Mutations in a nanobody designed against a DUF2442 domain-containing protein

The target is a bacterial DUF2442 domain-containing protein.

Target sequence: MYEHEGICYAETTSPGIRIIAVKPLPNRMLRVTFSNGEIRRFDTKKLKGPAFAPLAEDAVFENPIIFHGILTWADGTIDVAPETVYAESQIDEEVSA

Starting nanobody, numbered sequentially rather than by an antibody scheme: QVKLQQSGGGLVQPGGSLRLSCAASESIGANYFRGWYRQAPGNQRELVATIDSGGGTYYADSVKGRFTISRDNAKNTVYLQMNNLEPGDTAVYYCNLLEIYSIYDVDPYWGQGTQVTVSS

The two are predicted to dock like this:
Amino acid sequence: MYEHEGICYAETTSPGIRIIAVKPLPNRMLRVTFSNGEIRRFDTKKLKGPAFAPLAEDAVFENPIIFHGILTWADGTIDVAPETVYAESQIDEEVSA
Amino acid sequence: QVKLQQSGGGLVQPGGSLRLSCAASESIGANYFRGWYRQAPGNQRELVATIDSGGGTYYADSVKGRFTISRDNAKNTVYLQMNNLEPGDTAVYYCNLLEIYSIYDVDPYWGQGTQVTVSS
């Protein structure tokens, strides 16, 4: 998997991990389901840099979209590599029944 | 509500084999993952293997080539065949069902856990 500036780049038919579901939680957290079947909790406050500053607004944070397995906001102007989300996330043992 | 019933754990010597089973109480939807996680004392639960509704599989690096996930859809049952077991495989193994309804609506289910102990 090739990554540049938090964006996952596929060089050919790269079989990287993908995000298939996302749910906003309190405190700027996300519940994320990955292509391997795991559910993890990701703290979006770990995303550093001016590109992520708009996530401080509820109207941005609460409206994620998954585009080709990549977590995005603001019509794709904010995105983060699935591998980054996975590496920085924690097991979510409080998933609903 | 789906319930998951596990069986097949136990005590084995290094190099031995075990097969874990996990039966679901009712039919499963069209988009899902079935899988196995494990948790050793003092550690976080970790993913071992999954199989999705299309038959695609995933394995943790630590078990590749030694463990095989499979399913019998007629019995609503998923299996984990564990070969060449090592002391590091000692853990409580949990089966998992993840039903996926949309990018925002995912329901997980867990089995009760089965102890696997690998000790000489």

All structures and binding outcomes are predictions from modeled target–binder complexes, not measurements.

The first design changes L to F at position 98 and V to T at position 106, both in CDR3. Predicted binding is much weaker. In the starting nanobody, L98 packs against target G37 and I39, while V106 only grazes A21, T33 and I39. The variant has no reliable pose, so crowding by the larger ring is only a possibility.

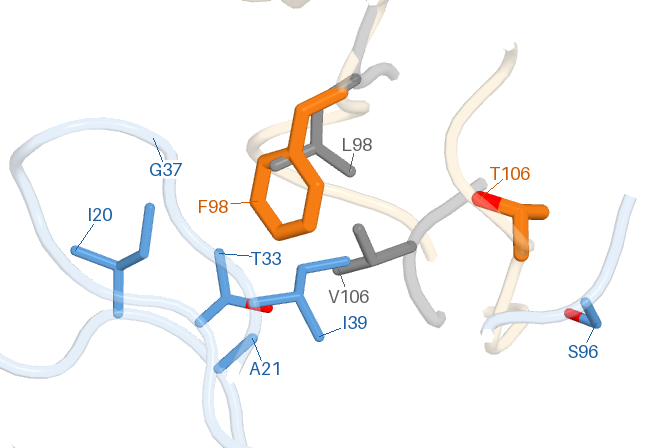
L to F at 98 and V to T at 106, overlaid on the parent pose near target T33, G37 and I39, with old side chains gray, new ones orange and target residues blue. Dashes in these pictures mark polar contacts in a single prediction; the text follows the consensus of the predictions, so the two can differ.

Changing F to Y at position 33, in CDR1, makes computed binding go down. Binder F33 lies against target I20 and the turn formed by S35, N36 and G37. Although tyrosine adds only a hydroxyl, the complex is no longer modeled with confidence, which suggests little tolerance for extra length or polarity here.

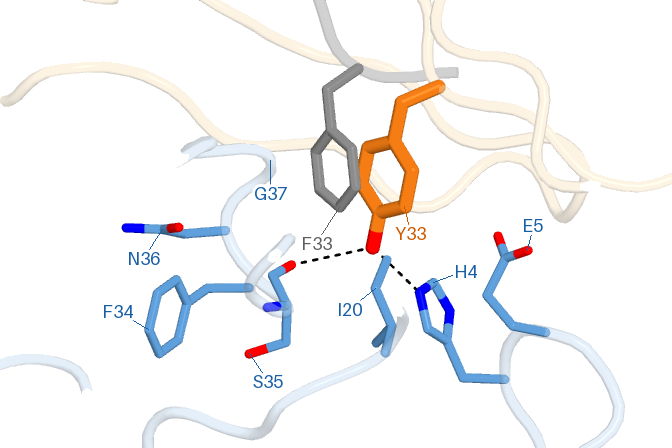
F to Y at 33, near target I20, S35, N36 and G37.

With F to Q at position 33 and T to Q at position 50, in CDR2, predicted binding is far weaker. Parent T50 hydrogen-bonds to the backbone of target N36, so both mutations affect the same turn. No dependable pose emerges. Flexible, polar glutamine may be a poor substitute for either a flat ring or a short hydroxyl-bearing side chain.

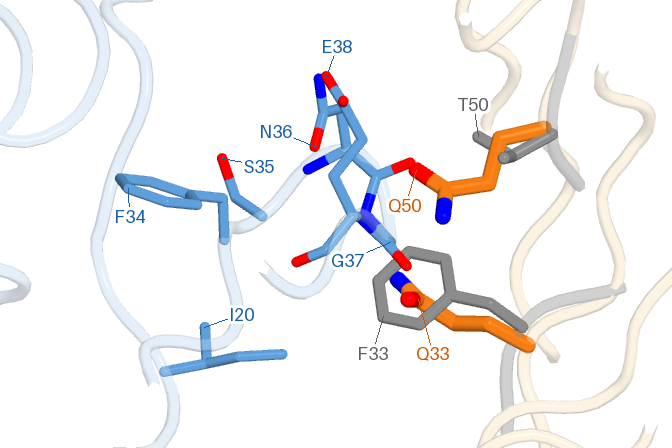
F to Q at 33 and T to Q at 50, overlaid on the parent pose near target I20, N36 and G37.

The next design pairs F to Y at position 33 with T to A at position 50, and computed binding goes down sharply. The pose is again uncertain. The decline exceeds that with Y33 alone, pointing to an added cost from alanine, which lacks the hydroxyl that T50 can offer the target N36 backbone.

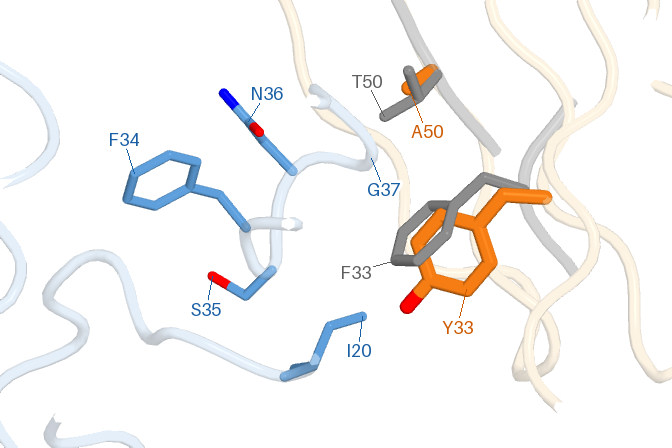
F to Y at 33 and T to A at 50, overlaid on the parent pose near target I20, N36 and G37.

Two CDR3 mutations, I to T at position 103 and D to Y at position 107, give stronger predicted binding. T103 retains isoleucine's main-chain hydrogen bond with target V22 and its packing against I66. Neither residue at 107 makes a persistent contact, but binder framework residue W110 now touches target A97. The contacts do not reveal which mutation helps. This design becomes the parent sequence.

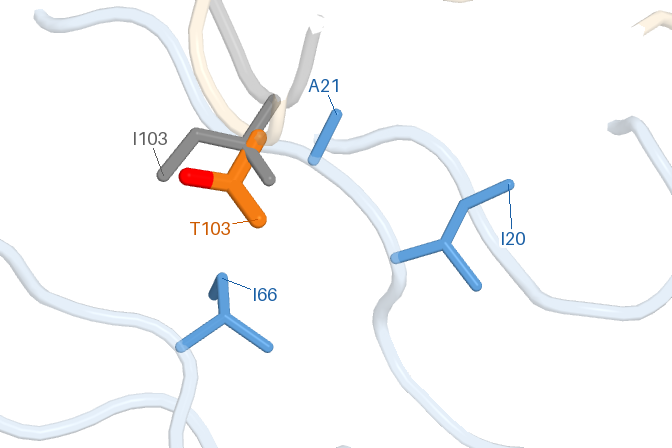
I to T at 103, near target I20, A21 and I66.

Also in CDR3, Y to F at position 104 and P to K at position 108 make computed binding go down. Without the hydroxyl, F104 trades a hydrogen bond to the target P64 backbone for packing on V22 and P64. K108 replaces proline's contact with V95 by packing on I39 and a salt bridge to D92. Binder W110 loses a hydrogen bond to the V95 backbone. The new contacts apparently do not offset these losses.

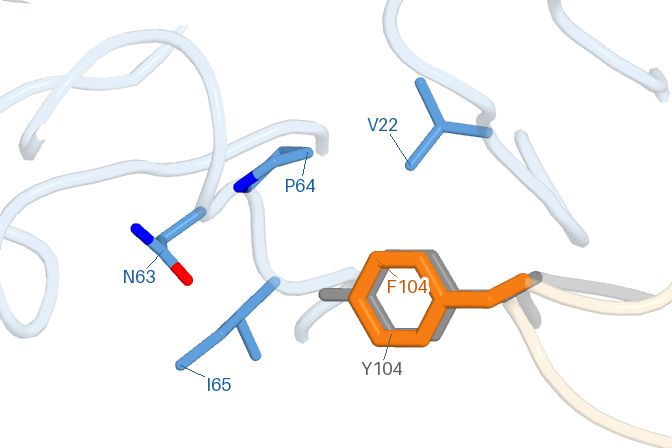
Y to F at 104, near target V22, N63, P64 and I65.

For G to T at position 56, in CDR2, together with P to Q at position 108, computed binding goes up. Position 56 has no lasting target contact before or after. Residue 108 moves from target V95 to I39, while binder W110 loses its contacts with V95 and A97. These changes do not readily explain the gain. Both mutations enter the parent sequence.

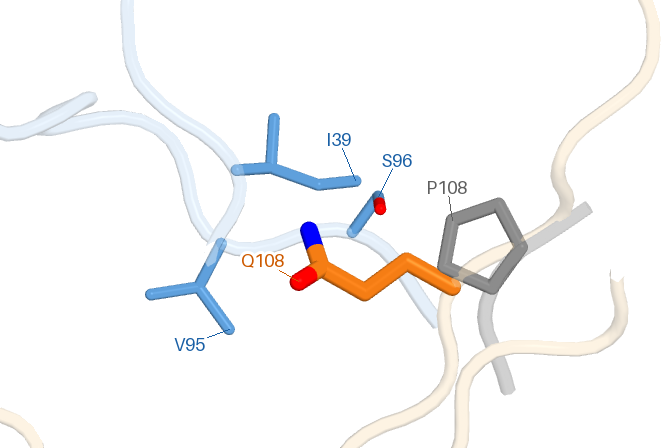
P to Q at 108, near target I39, V95 and S96.

Predicted binding is much weaker with Y to W at position 58, in CDR2, and S to L at position 102, in CDR3. In the parent sequence, Y58 rests against target N36 and S102 brushes A21. Both replacements are bulkier and either might crowd the interface, but the variant cannot be placed reliably.

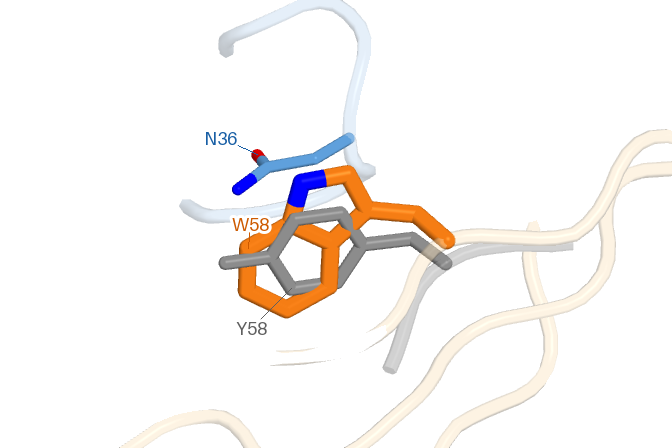
Y to W at 58, near target N36.

Changing Q to M at position 108 weakens predicted binding. Methionine keeps the packing against target I39 and adds V95, so lost packing does not explain the result. The site may prefer glutamine's polar amide to a nonpolar group of similar length.

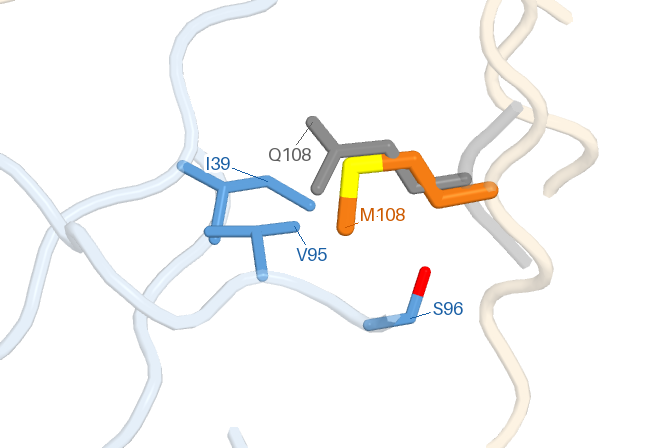
Q to M at 108, near target I39, V95 and S96.

When F to L at position 33 is combined with T to V at position 50, computed binding goes down steeply. No convincing pose is found. Leucine lacks the ring that covers target I20 and the turn, and valine has threonine's shape without its hydroxyl. Hydrophobicity alone appears insufficient for this pair of sites.

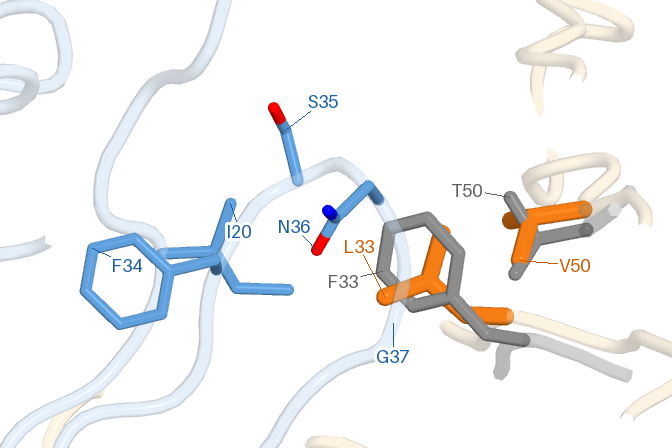
F to L at 33 and T to V at 50, near target I20, S35, N36 and G37.

A design with T to V at position 50 and S to A at position 102 also has far weaker predicted binding. Its pose is unresolved. Parent T50 both packs on target N36 and bonds to its backbone, whereas S102 hardly meets A21. Losing the T50 hydroxyl is the likelier cause, though the mutation is not isolated.

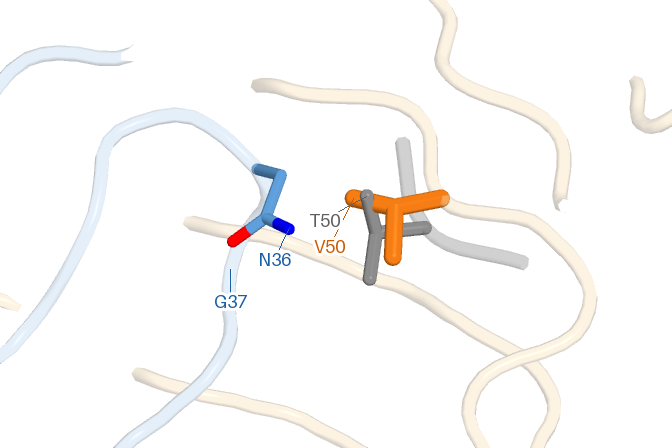
T to V at 50, near target N36 and G37.

With L to V at position 98, predicted binding is much stronger. The shorter side chain keeps target I39 and releases G37. In the binder framework, Q1 gains a hydrogen bond to the target S96 backbone, and Y37 gains packing on E38 and I91. Binder Y37, Q44 and T103 lose contacts with the G37 backbone, E93 and I66, respectively. A smaller residue may let the surfaces settle into a better fit, consistent with the earlier F98 design. V98 joins the parent sequence.

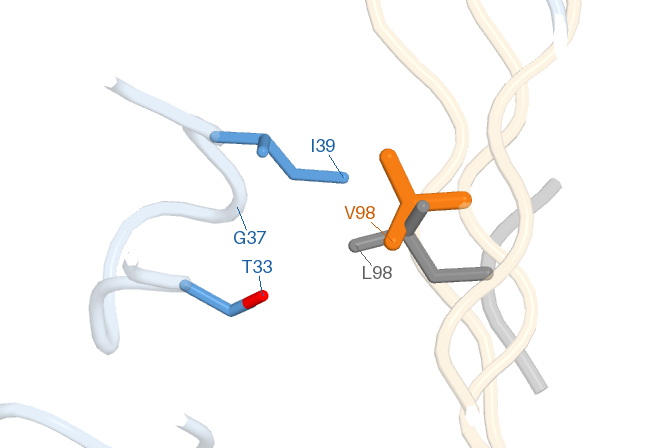
L to V at 98, near target T33, G37 and I39.

Computed binding goes down substantially with F to N at position 33 and T to W at position 103. N33 touches only target G37, giving up I20, S35 and N36. W103 keeps the main-chain bond with V22 and adds packing there. Binder Q1, R45 and L47 lose contacts with S96, I91 and N36, respectively. The reduced coverage of the turn plausibly contributes.

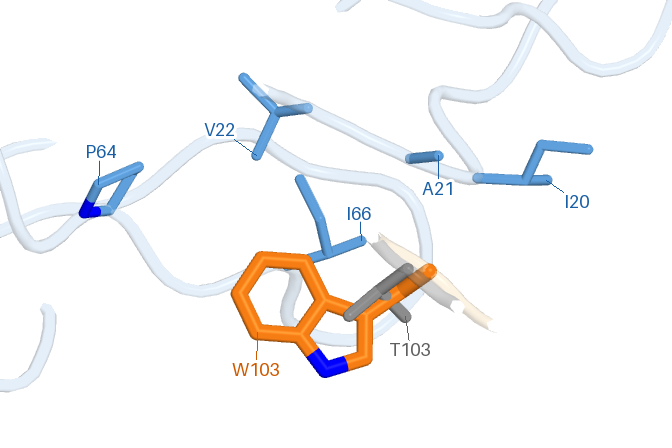
T to W at 103, near target I20, A21, V22 and I66.

Combining T to D at position 50 with Y to W at position 58 makes predicted binding far weaker. Both parent residues contact target N36, and the variant has no trustworthy pose. Aspartate cannot donate a hydrogen bond as threonine does and may be repelled by target E38, while tryptophan may be too large.

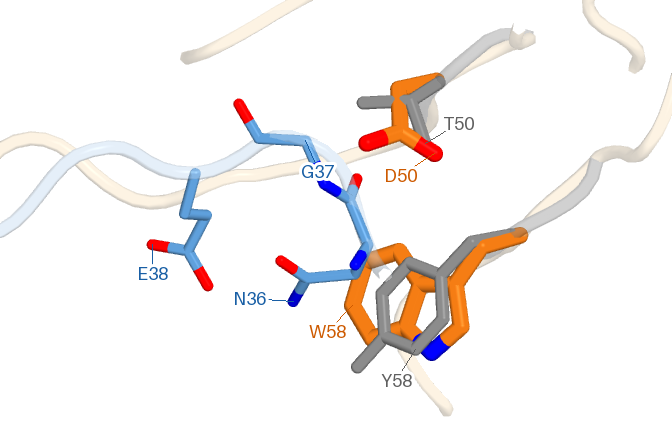
T to D at 50 and Y to W at 58, overlaid on the parent pose near target N36, G37 and E38.

For T to Q at position 103 and Q to L at position 108, predicted binding is weaker. Q103 keeps the V22 bond and adds packing and a backbone hydrogen bond at target I66. In the current parent sequence, Q108 hydrogen-bonds to the backbones of D92 and E94 in the target's C-terminal tail. Leucine packs on I39 and D92 and retains the main-chain bonds to S96, but cannot replace the amide's bonds, a likely cost. Binder W110 gains I91, while Q1, R45 and L47 again lose contacts.

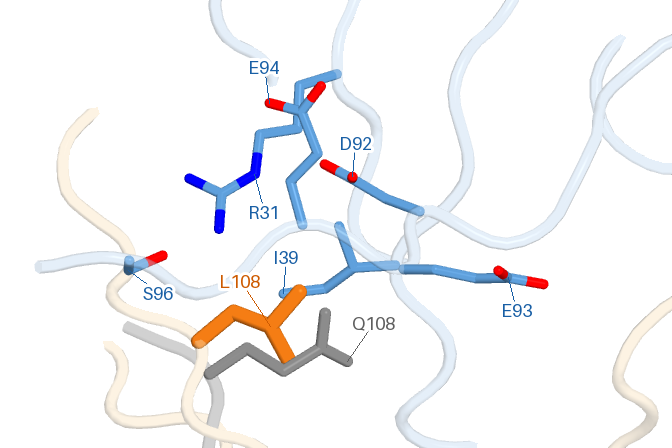
Q to L at 108, near target I39, D92, E94 and S96.

The mutations T to V at position 103 and V to Y at position 106 send computed binding sharply down. V103 preserves the V22 bond. Parent V106 bonds through its backbone to target R31, whereas Y106 packs on A21, V22, K23, R31 and I39 and bonds to the K23 and R31 backbones. Binder R45 loses I91. The contacts leave the decline largely unexplained, since the larger footprint brings no net benefit.

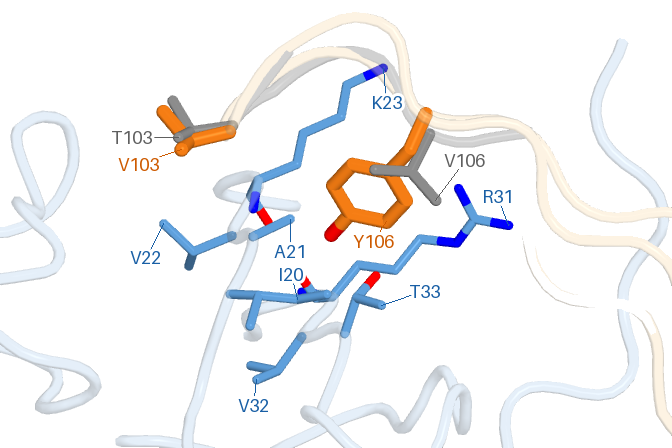
V to Y at 106 and T to V at 103, near target A21, V22, K23 and R31.

Changing Y to R at position 104 gives much weaker predicted binding. Y104 now packs against target K23, but arginine finds no stable contact. The pose shifts, and binder Q1 loses its bond to S96. An aromatic ring can lie along lysine's hydrocarbon chain, whereas a positive charge may be repelled.

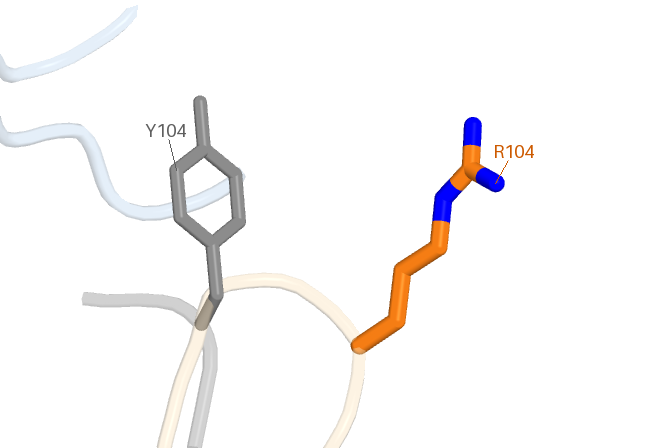
Y to R at 104, with the old binder overlaid on the new pose and no target residue close enough to draw.

With Y to S at position 58 and Q to Y at position 108, computed binding goes down markedly. Serine no longer contacts target N36. Y108 packs broadly on R31, I39 and the tail and hydrogen-bonds to R31 and D92, but binder Q1, L47 and V106 lose contacts with S96, N36 and R31, respectively. Uncovering N36 may cost more than the new ring provides.

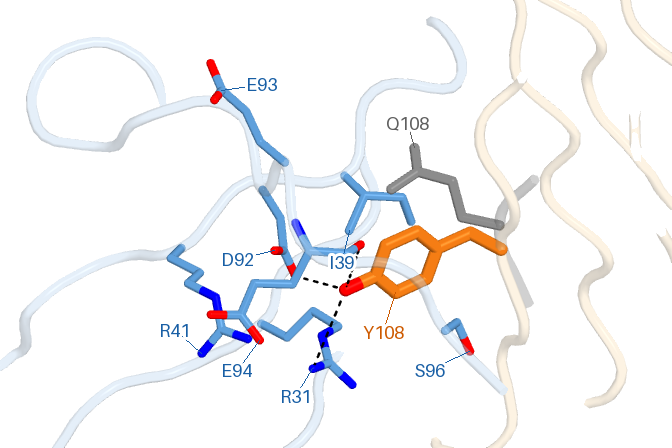
Q to Y at 108, near target R31, I39, D92, E94 and S96.

Predicted binding is far weaker with T to M at position 50 and S to M at position 102. M50 packs on target G37 in place of the packing and hydrogen bond at N36. M102 loses serine's faint contact with A21, and binder Q1 loses its S96 bond. The result again suggests a need for a short hydrogen-bond donor at 50.

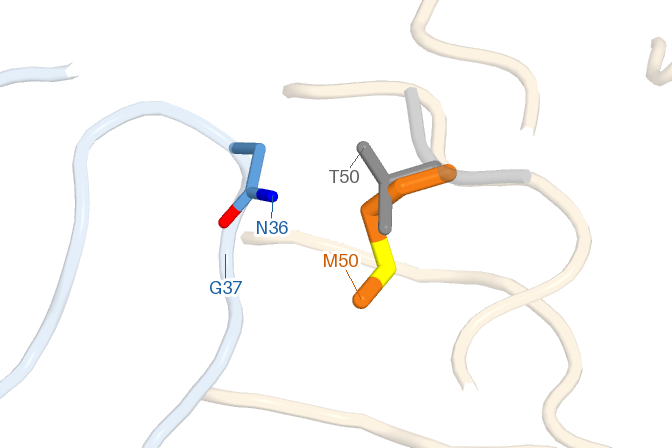
T to M at 50, near target N36 and G37.

The best design carries G to T at position 56, L to V at 98, I to T at 103, D to Y at 107 and P to Q at 108. Its interface is modeled with confidence, and its predicted binding is much stronger than the starting nanobody's.

Final sequence: QVKLQQSGGGLVQPGGSLRLSCAASESIGANYFRGWYRQAPGNQRELVATIDSGGTTYYADSVKGRFTISRDNAKNTVYLQMNNLEPGDTAVYYCNLVEIYSTYDVYQYWGQGTQVTVSS

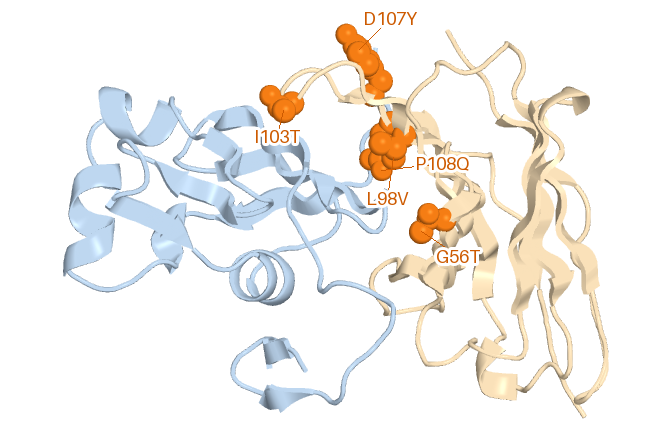
The final complex, with the target pale blue, the binder pale orange and mutated side chains as orange spheres.

The predictions favor a binder that covers the target's S35–G37 turn with a plain aromatic ring at F33, a short hydroxyl-bearing residue at T50 and a tyrosine at 58. Every design altering these positions has weaker predicted binding, although most carry two mutations. Against target I39, they favor a compact hydrophobic residue, V98, the only gain traced to a single mutation. Along the target's V22–K23 strand and R31, binder T103 and V106 supply main-chain bonds and Y104 supplies an uncharged ring. The target's tail is best served by a polar amide at Q108, supported by binder Q1, Y37, R45, Y107 and W110, with R45 forming a salt bridge to E93. The predictions argue against positive charge at 104, nonpolar replacements at 50 and 108, and added bulk at 98 or 106, and they do not reward extra contacts for their own sake.